Student: The target is the universal stress protein Sll1388-like from Symsagittifera roscoffensis.

Target sequence: MTCSSSSVIPRRVLIPIDKSEHSERALKFYFENTMKPNDHLILFHSIELPSMPVMAMGEAGADEWARMMRDEKNKAESLKAQYEKLVEDEPVTVEFEATDQNHKVGENACKAAKEKSANLIVIGSRGMGKVRRTVLGSVSDYILHHAHLPILIVPPEHRPSKSRQNSITSMTSASSKTSVSSKTSTSSR

Starting minibinder: NEEDDDGLRVRFTVEVNYAGEKFKIDFSDPDIAGLFMKLVIGLLKEGKPLEEVERRLRENYPYPDPISDKILEIIRELNRLKAAQ

Structure prediction before any mutation:
Amino acid sequence: MTCSSSSVIPRRVLIPIDKSEHSERALKFYFENTMKPNDHLILFHSIELPSMPVMAMGEAGADEWARMMRDEKNKAESLKAQYEKLVEDEPVTVEFEATDQNHKVGENACKAAKEKSANLIVIGSRGMGKVRRTVLGSVSDYILHHAHLPILIVPPEHRPSKSRQNSITSMTSASSKTSVSSKTSTSSR
Amino acid sequence: NEEDDDGLRVRFTVEVNYAGEKFKIDFSDPDIAGLFMKLVIGLLKEGKPLEEVERRLRENYPYPDPISDKILEIIRELNRLKAAQ
Repeated sequence: MTCSSSSVIPRRVLIPIDKSEHSERALKFYFENTMKPNDHLILFHSIELPSMPVMAMGEAGADEWARMMRDEKNKAESLKAQYEKLVEDEPVTVEFEATDQNHKVGENACKAAKEKSANLIVIGSRGMGKVRRTVLGSVSDYILHHAHLPILIVPPEHRPSKSRQNSITSMTSASSKTSVSSKTSTSSR
Repeated sequence: NEEDDDGLRVRFTVEVNYAGEKFKIDFSDPDIAGLFMKLVIGLLKEGKPLEEVERRLRENYPYPDPISDKILEIIRELNRLKAAQ
């Protein structure tokens, strides 16, 4: 079983994923611009469950918590199925992990990167002011301060400026000049 | 479903306060996590010794398998930590 030894070992890339467009965009950017042959991808999903003291639960509370866990597991399975299709034709190996550790999403990503011996973290950024704290907000901030390894942040497509808009409004349809891709605010879901 | 037999690892961490100490326990199966919470936490709130918790767990989950072995391992760890105080 190899770990970070001196032998030739595939680069290990951790990419936090969720159902938003941002993580999918990050994965696409990675394949188009960053991928090395034989990379090993770790597609990591941070599960969020409401915090509740376990000792305060009655039996009905425990049943509801188990039901919430089942729902999150089902979402993770669906997310894996979605991303599996995105990576199936690429020259990389892939593993999927979904974790809830009852606390900070950024810390979960950093722990996963350490446990999996990641060499690079690739993160999609939401860029918008929606209140998402899973992968983008607190993850980006925490990862930048604690991961101690290279981090690539893939923002949403740029917004047109006023100067771009003057010649550009039809270019998004005719010549690919862009107006805003701000419709990427999936966090409210 | 059947593809979830491999290729996806799911981990739920449950934190339990017992005897003044915190324990973090990882589960991959929501049904086992629910069973753990109902049986072990309830009995610990009643002040029952962990040996009784172990017996009750075996009555409700009688077959040894990787999942029930995981729960028994957790109970034994809690007992060890309690003895060490």

Tutor: Every structure and effect here comes from comparing computed predictions, not from measurement.

Student: The first round is D4R. The binder's Asp4, in helix 1, has no lasting contact with the target. What happens?

Tutor: It ranks about the same, so the starting design remains the running best. Arginine finds no partner either, which may be why reversing the charge matters little.

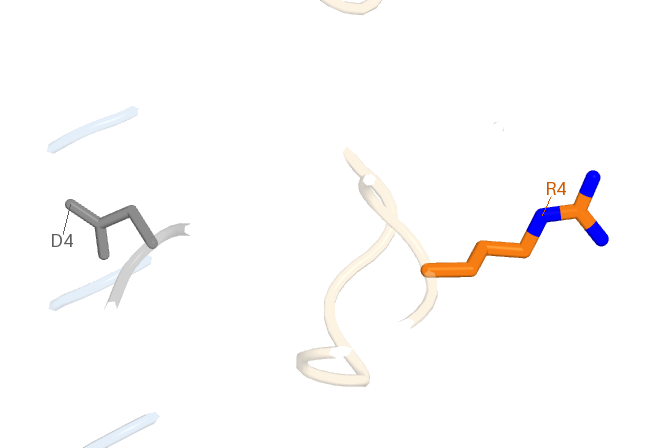
D4R, with the old side chain gray and the new one orange; target residues, blue in close-ups, are too distant to appear here. Here and below, any dashes link polar atoms that lie close in one sampled model; a bond that most other predictions lack is treated as absent in the text.

Student: What about E3D+R11Y+F12L+K24R? In binder strand 1, Arg11 forms salt bridges with target Glu97 and Glu115, while Phe12 rests against target Ile47, Leu49, Met69 and Glu72. Binder Lys24 is near target Lys111, and Glu3 has no partner.

Tutor: This ranks far worse, and the binder can no longer be placed reliably. Losing the salt bridges and shrinking a hydrophobic side chain are plausible causes, but the four mutations cannot be separated.

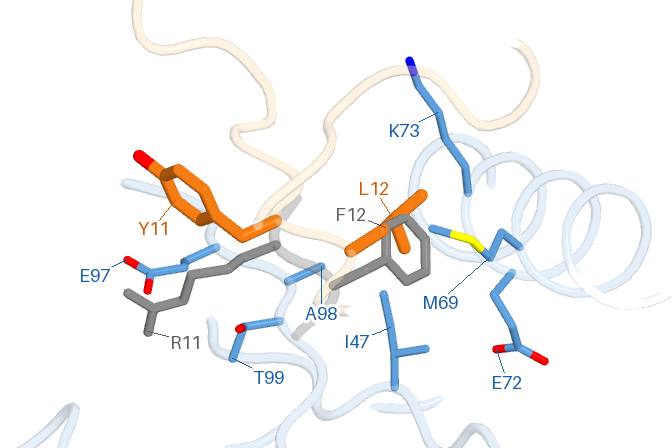
R11Y and F12L, with target residues including Ile47, Met69, Glu72 and Glu97.

Student: And L57F, at a position in binder helix 3 that does not engage the target?

Tutor: It is computed to be favorable and joins the running best. Phe57 does not engage the target either, so the contacts leave the gain unexplained.

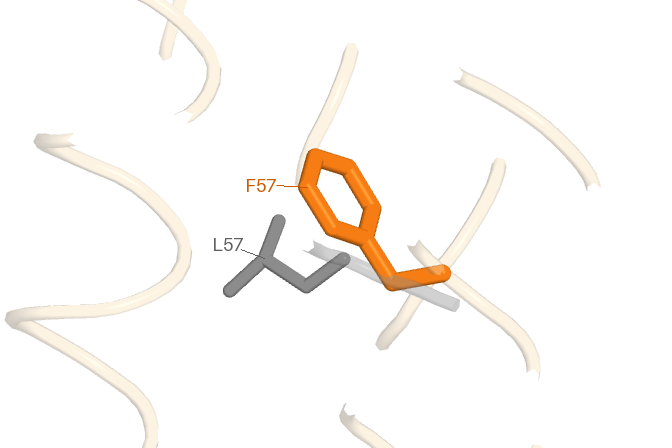
L57F, with no target residue near enough to draw.

Student: Next is D5E+R9K+A33V+G47P. Binder Arg9 pairs its backbone with target Phe96 and Ala98, and Ala33, in helix 2, touches target Met69. Binder Asp5 and Gly47 make no stable contacts.

Tutor: The set is predicted to boost binding, and all four carry forward. Lys9 keeps the backbone pairing, Val33 reaches target Trp65 as well as Met69, and binder Ile41 now meets target Met57 and Gly58. Fuller hydrophobic packing along helix 2 may explain it, though no single mutation can take the credit.

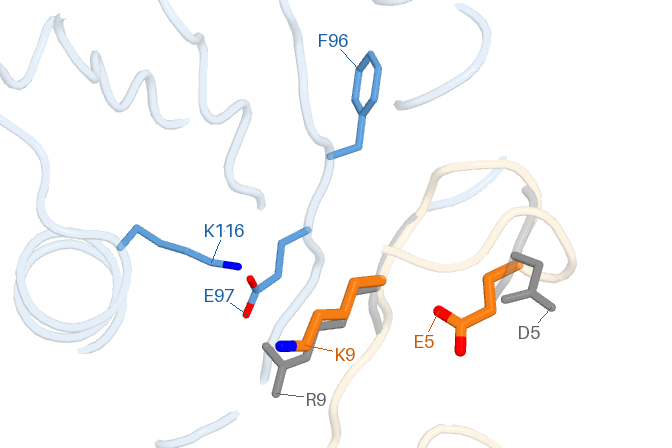
R9K and D5E, with target Phe96, Glu97 and Lys116.

Student: How does L8V+D29N fare? The binder's loop residue Leu8 nestles among target Ala76, Glu77, Lys80, Phe96 and Glu97, while Asp29 grazes target Lys73.

Tutor: It is expected to reduce affinity sharply. Val8 misses Ala76 and Glu97, Asn29 has no steady partner, and binder Lys9 loses its backbone bond to target Phe96. Valine may be too short for this site, although D29N could contribute.

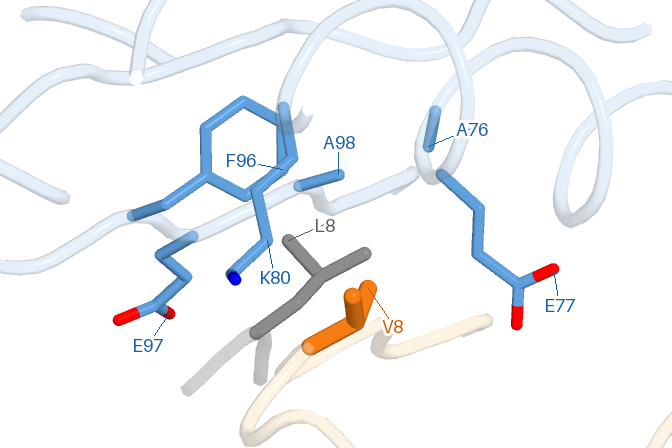
L8V, with target residues including Ala76, Glu77, Lys80 and Phe96.

Student: Binder Asp31, in helix 2, has a salt bridge to target Arg70. What does D31E do?

Tutor: It is computed to be neutral and is not kept. Glu31 only brushes Arg70, suggesting that this bridge contributes little.

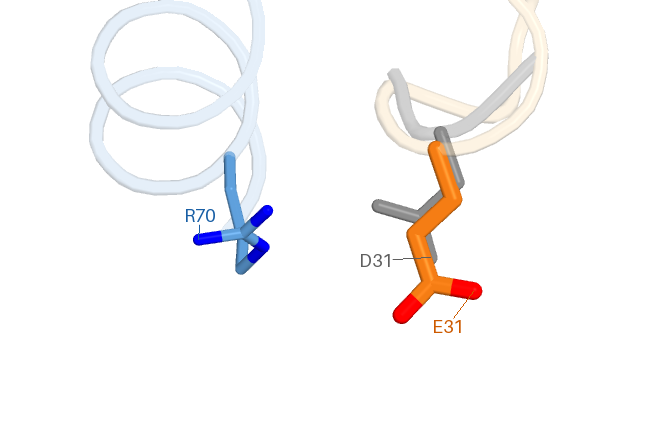
D31E, with target Arg70.

Student: Then N17V+V33A+G34A+D69I? Binder Val33 lies against target Trp65 and Met69, and Gly34 skims target Ala62 and Ala66. The other two positions lack steady contacts.

Tutor: The ranking hardly moves, so the running best stands. Ala33 gives up Trp65, Ala34 keeps the light contacts, and binder Pro30 gains target Ala66. Losses and gains may cancel.

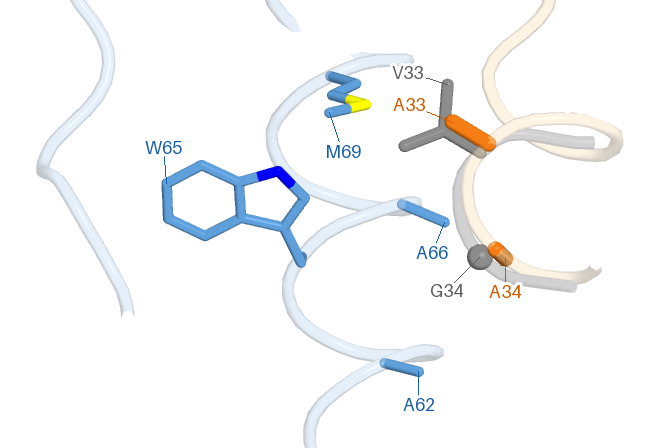
V33A and G34A, with target Ala62, Trp65, Ala66 and Met69.

Student: What of L8Y+I41H? Binder Leu8 sits between a target helix and strand, and Ile41, in helix 2, covers target Met57 and Gly58.

Tutor: The pair is computed to be strongly unfavorable. Tyr8 and His41 hydrogen-bond to the target backbone at Glu77 and Met57, respectively. However, Tyr8 loses target Ala76 and Glu97, and binder Lys45 loses its own bond to Met57. The new polar contacts apparently cannot replace the aliphatic fit at one or both sites.

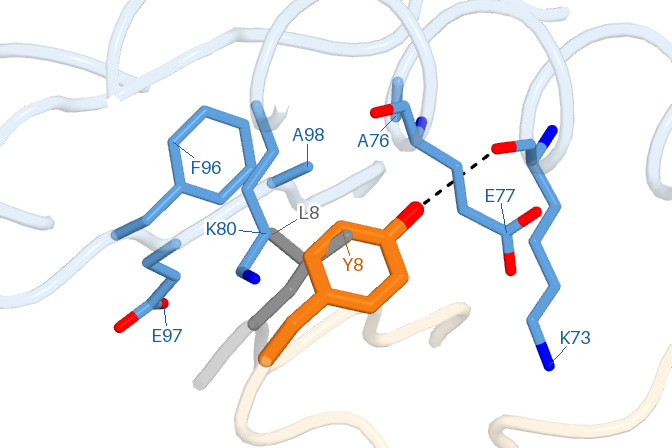
L8Y, with target residues including Ala76, Glu77, Lys80 and Phe96.

Student: And R11H+I41T? These replace the binder arginine that bridges to target Glu97 and Glu115, and that same isoleucine.

Tutor: They rank far worse, with no dependable binding arrangement predicted. Histidine is shorter and mostly uncharged, so it probably cannot sustain the bridges, but Thr41 may share the blame.

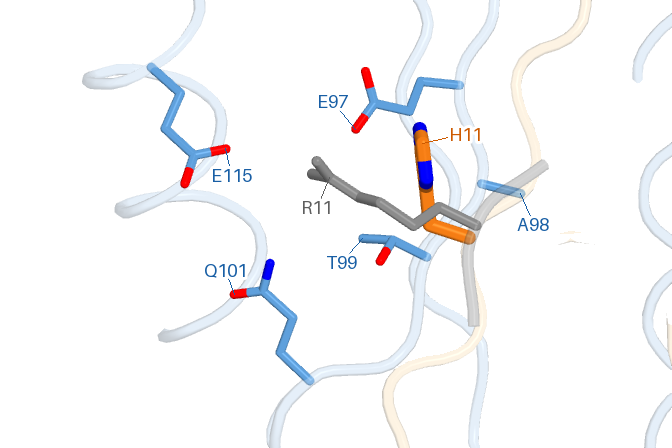
R11H, with target Glu97, Ala98, Thr99, Gln101 and Glu115.

Student: In helix 2, binder Lys38 lies along target Glu59 and forms a salt bridge with Asp63. How does K38V do?

Tutor: It is predicted to diminish binding greatly. Valine still touches Glu59 but cannot pair with Asp63, so this acidic patch seems to need a long, positive side chain.

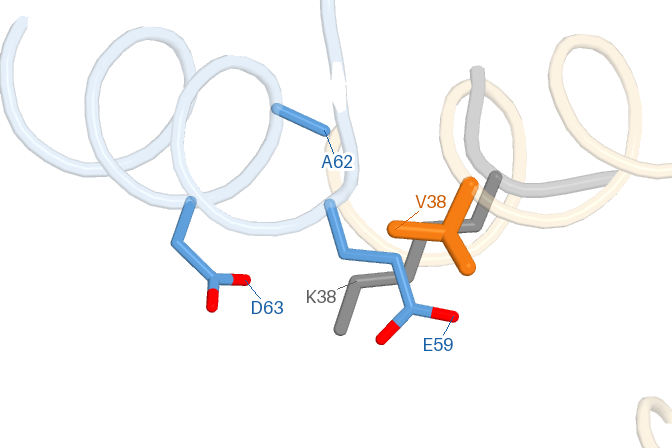
K38V, with target Glu59, Ala62 and Asp63.

Student: What about R11E alone, at the binder position that pairs with target Glu97 and Glu115?

Tutor: That ranks far worse. Glu11 retains the backbone bonds to target Ala98 and Asp100, but the salt bridges vanish and its negative charge sits beside Glu97. This suggests that the side chain's charge matters beyond the strand pairing.

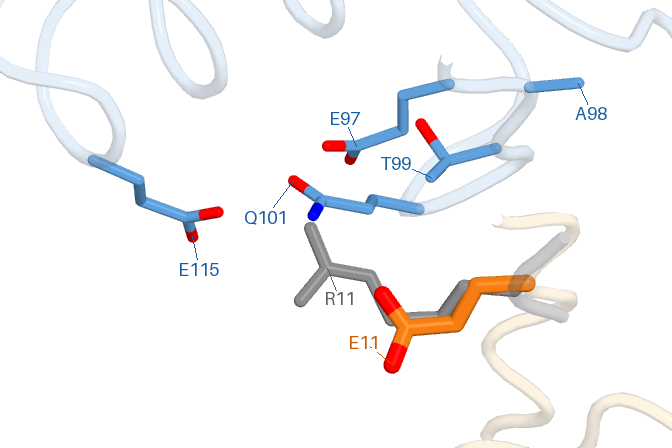
R11E, with target Glu97, Ala98, Thr99, Gln101 and Glu115.

Student: Next comes V14Y+D29Y+D31E+K48H. Binder Val14, in strand 1, lightly touches target Trp65, Asp29 grazes target Lys73, and Asp31 pairs with target Arg70. Binder Lys48 has no partner.

Tutor: The combination is computed to be highly unfavorable, leaving the binder's placement uncertain. Since D31E alone is neutral, crowding by either tyrosine is a reasonable guess, but there are no contacts to confirm it.

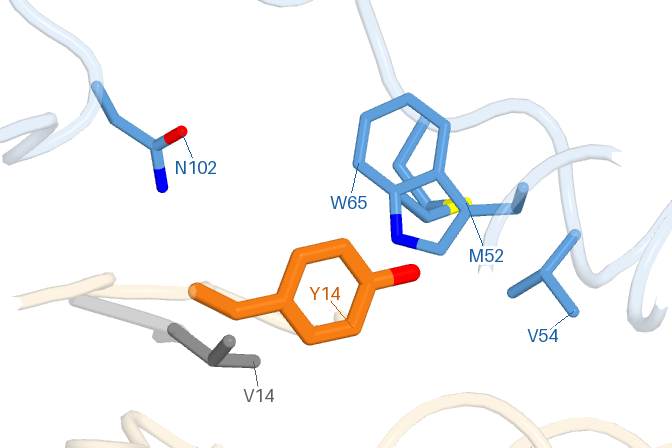
V14Y, with target Met52, Val54, Trp65 and Asn102.

Student: And L8E, replacing the binder leucine that spans from target Ala76 to the strand at Phe96?

Tutor: It is expected to reduce affinity. Glu8 keeps only target Lys80. Together with the valine and tyrosine rounds, this suggests that the site prefers both leucine's shape and its hydrophobicity.

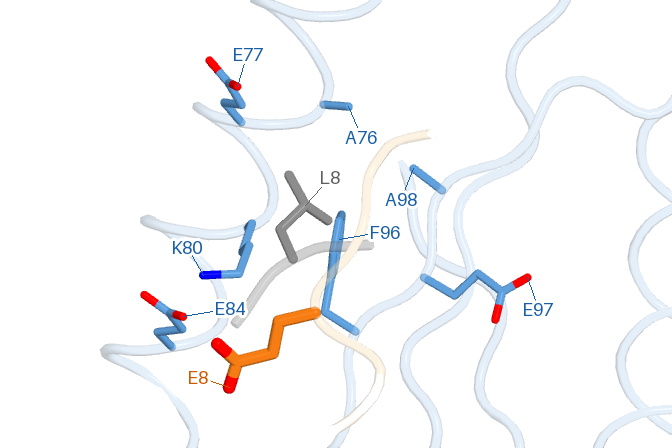
L8E, with target residues including Glu77, Lys80, Glu84 and Phe96.

Student: Binder Pro30, early in helix 2, sits against target Met69, Arg70 and Lys73. What does P30Y do?

Tutor: It ranks far worse. Tyr30 touches the same residues, so the local contacts do not explain it. Elsewhere, binder Arg56 loses a salt bridge to target Glu59, perhaps because the bulkier ring shifts the binder.

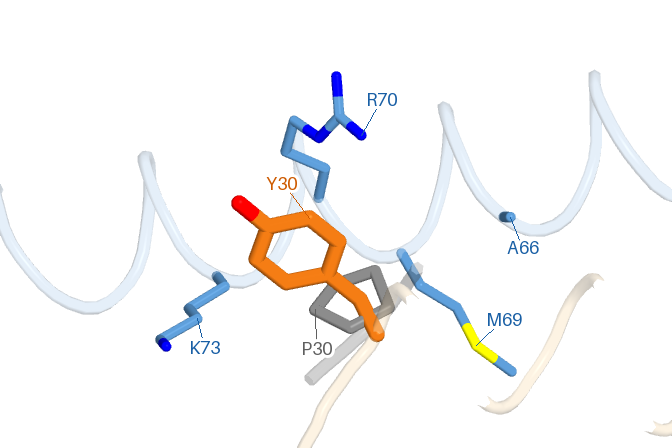
P30Y, with target Ala66, Met69, Arg70 and Lys73.

Student: How about G34A+M37T, in the same helix? Binder Gly34 skims target Ala62 and Ala66, while Met37 leans on target Val54 and Trp65.

Tutor: This is expected to enhance affinity and becomes the running best. Thr37 trades those partners for target Ala62, and Ala34 adds a light touch on target Asp63. Binder Pro30 and Lys38 gain target Ala66 and Ala62, respectively. A smaller residue at 37 may let the helices settle together, while alanine may steady the binder's helix, but neither mutation is tested alone.

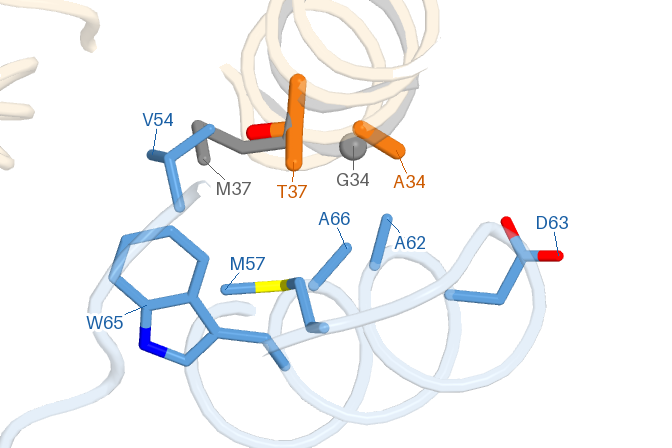
M37T and G34A, with target residues including Val54, Ala62, Trp65 and Ala66.

Student: And P49T+D69N? Binder Pro49, in a loop, and Asp69, in helix 4, have no persistent target contacts.

Tutor: Predicted binding is essentially unchanged, and neither is kept. The replacements also stay out of the interface, which likely explains it.

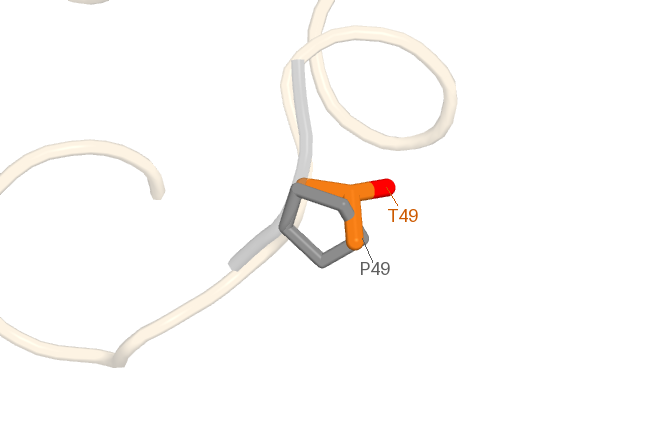
P49T, with no target residue within drawing range.

Student: Which design comes out on top?

Tutor: The one carrying D5E+R9K+A33V+G34A+M37T+G47P+L57F. It ranks far better than the start, and its interface is predicted with confidence.

Final sequence: NEEDEDGLKVRFTVEVNYAGEKFKIDFSDPDIVALFTKLVIGLLKEPKPLEEVERRFRENYPYPDPISDKILEIIRELNRLKAAQ

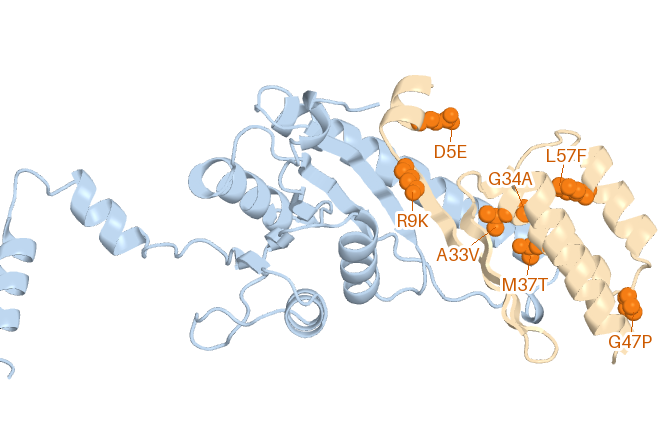
The final complex, with the target pale blue, the binder pale orange and side chains that differ from the start as orange spheres.

Student: So what does this target want from a binder?

Tutor: The predictions favor a strand and a helix working together. The binder's strand pairs its backbone with target Phe96, Ala98 and Asp100. Just before it, leucine suits position 8, and position 11 wants a long, positive side chain for target Glu97 and Glu115. Binder Phe12 covers hydrophobic target Ile47, Leu49 and Met69, though its role is never isolated.

On helix 2, they favor proline at 30 and lysine at 38, facing target Asp63. Compact Val33, Ala34 and Thr37 fit against the target helix, and aliphatic Ile41 against the neighboring loop, though that evidence comes from combined mutations.

The predictions argue against removing the positive charge at binder position 11 or 38, putting an acid at 8, or placing tyrosine at 30. Less certainly, they also discourage resizing Leu8 or making position 41 polar.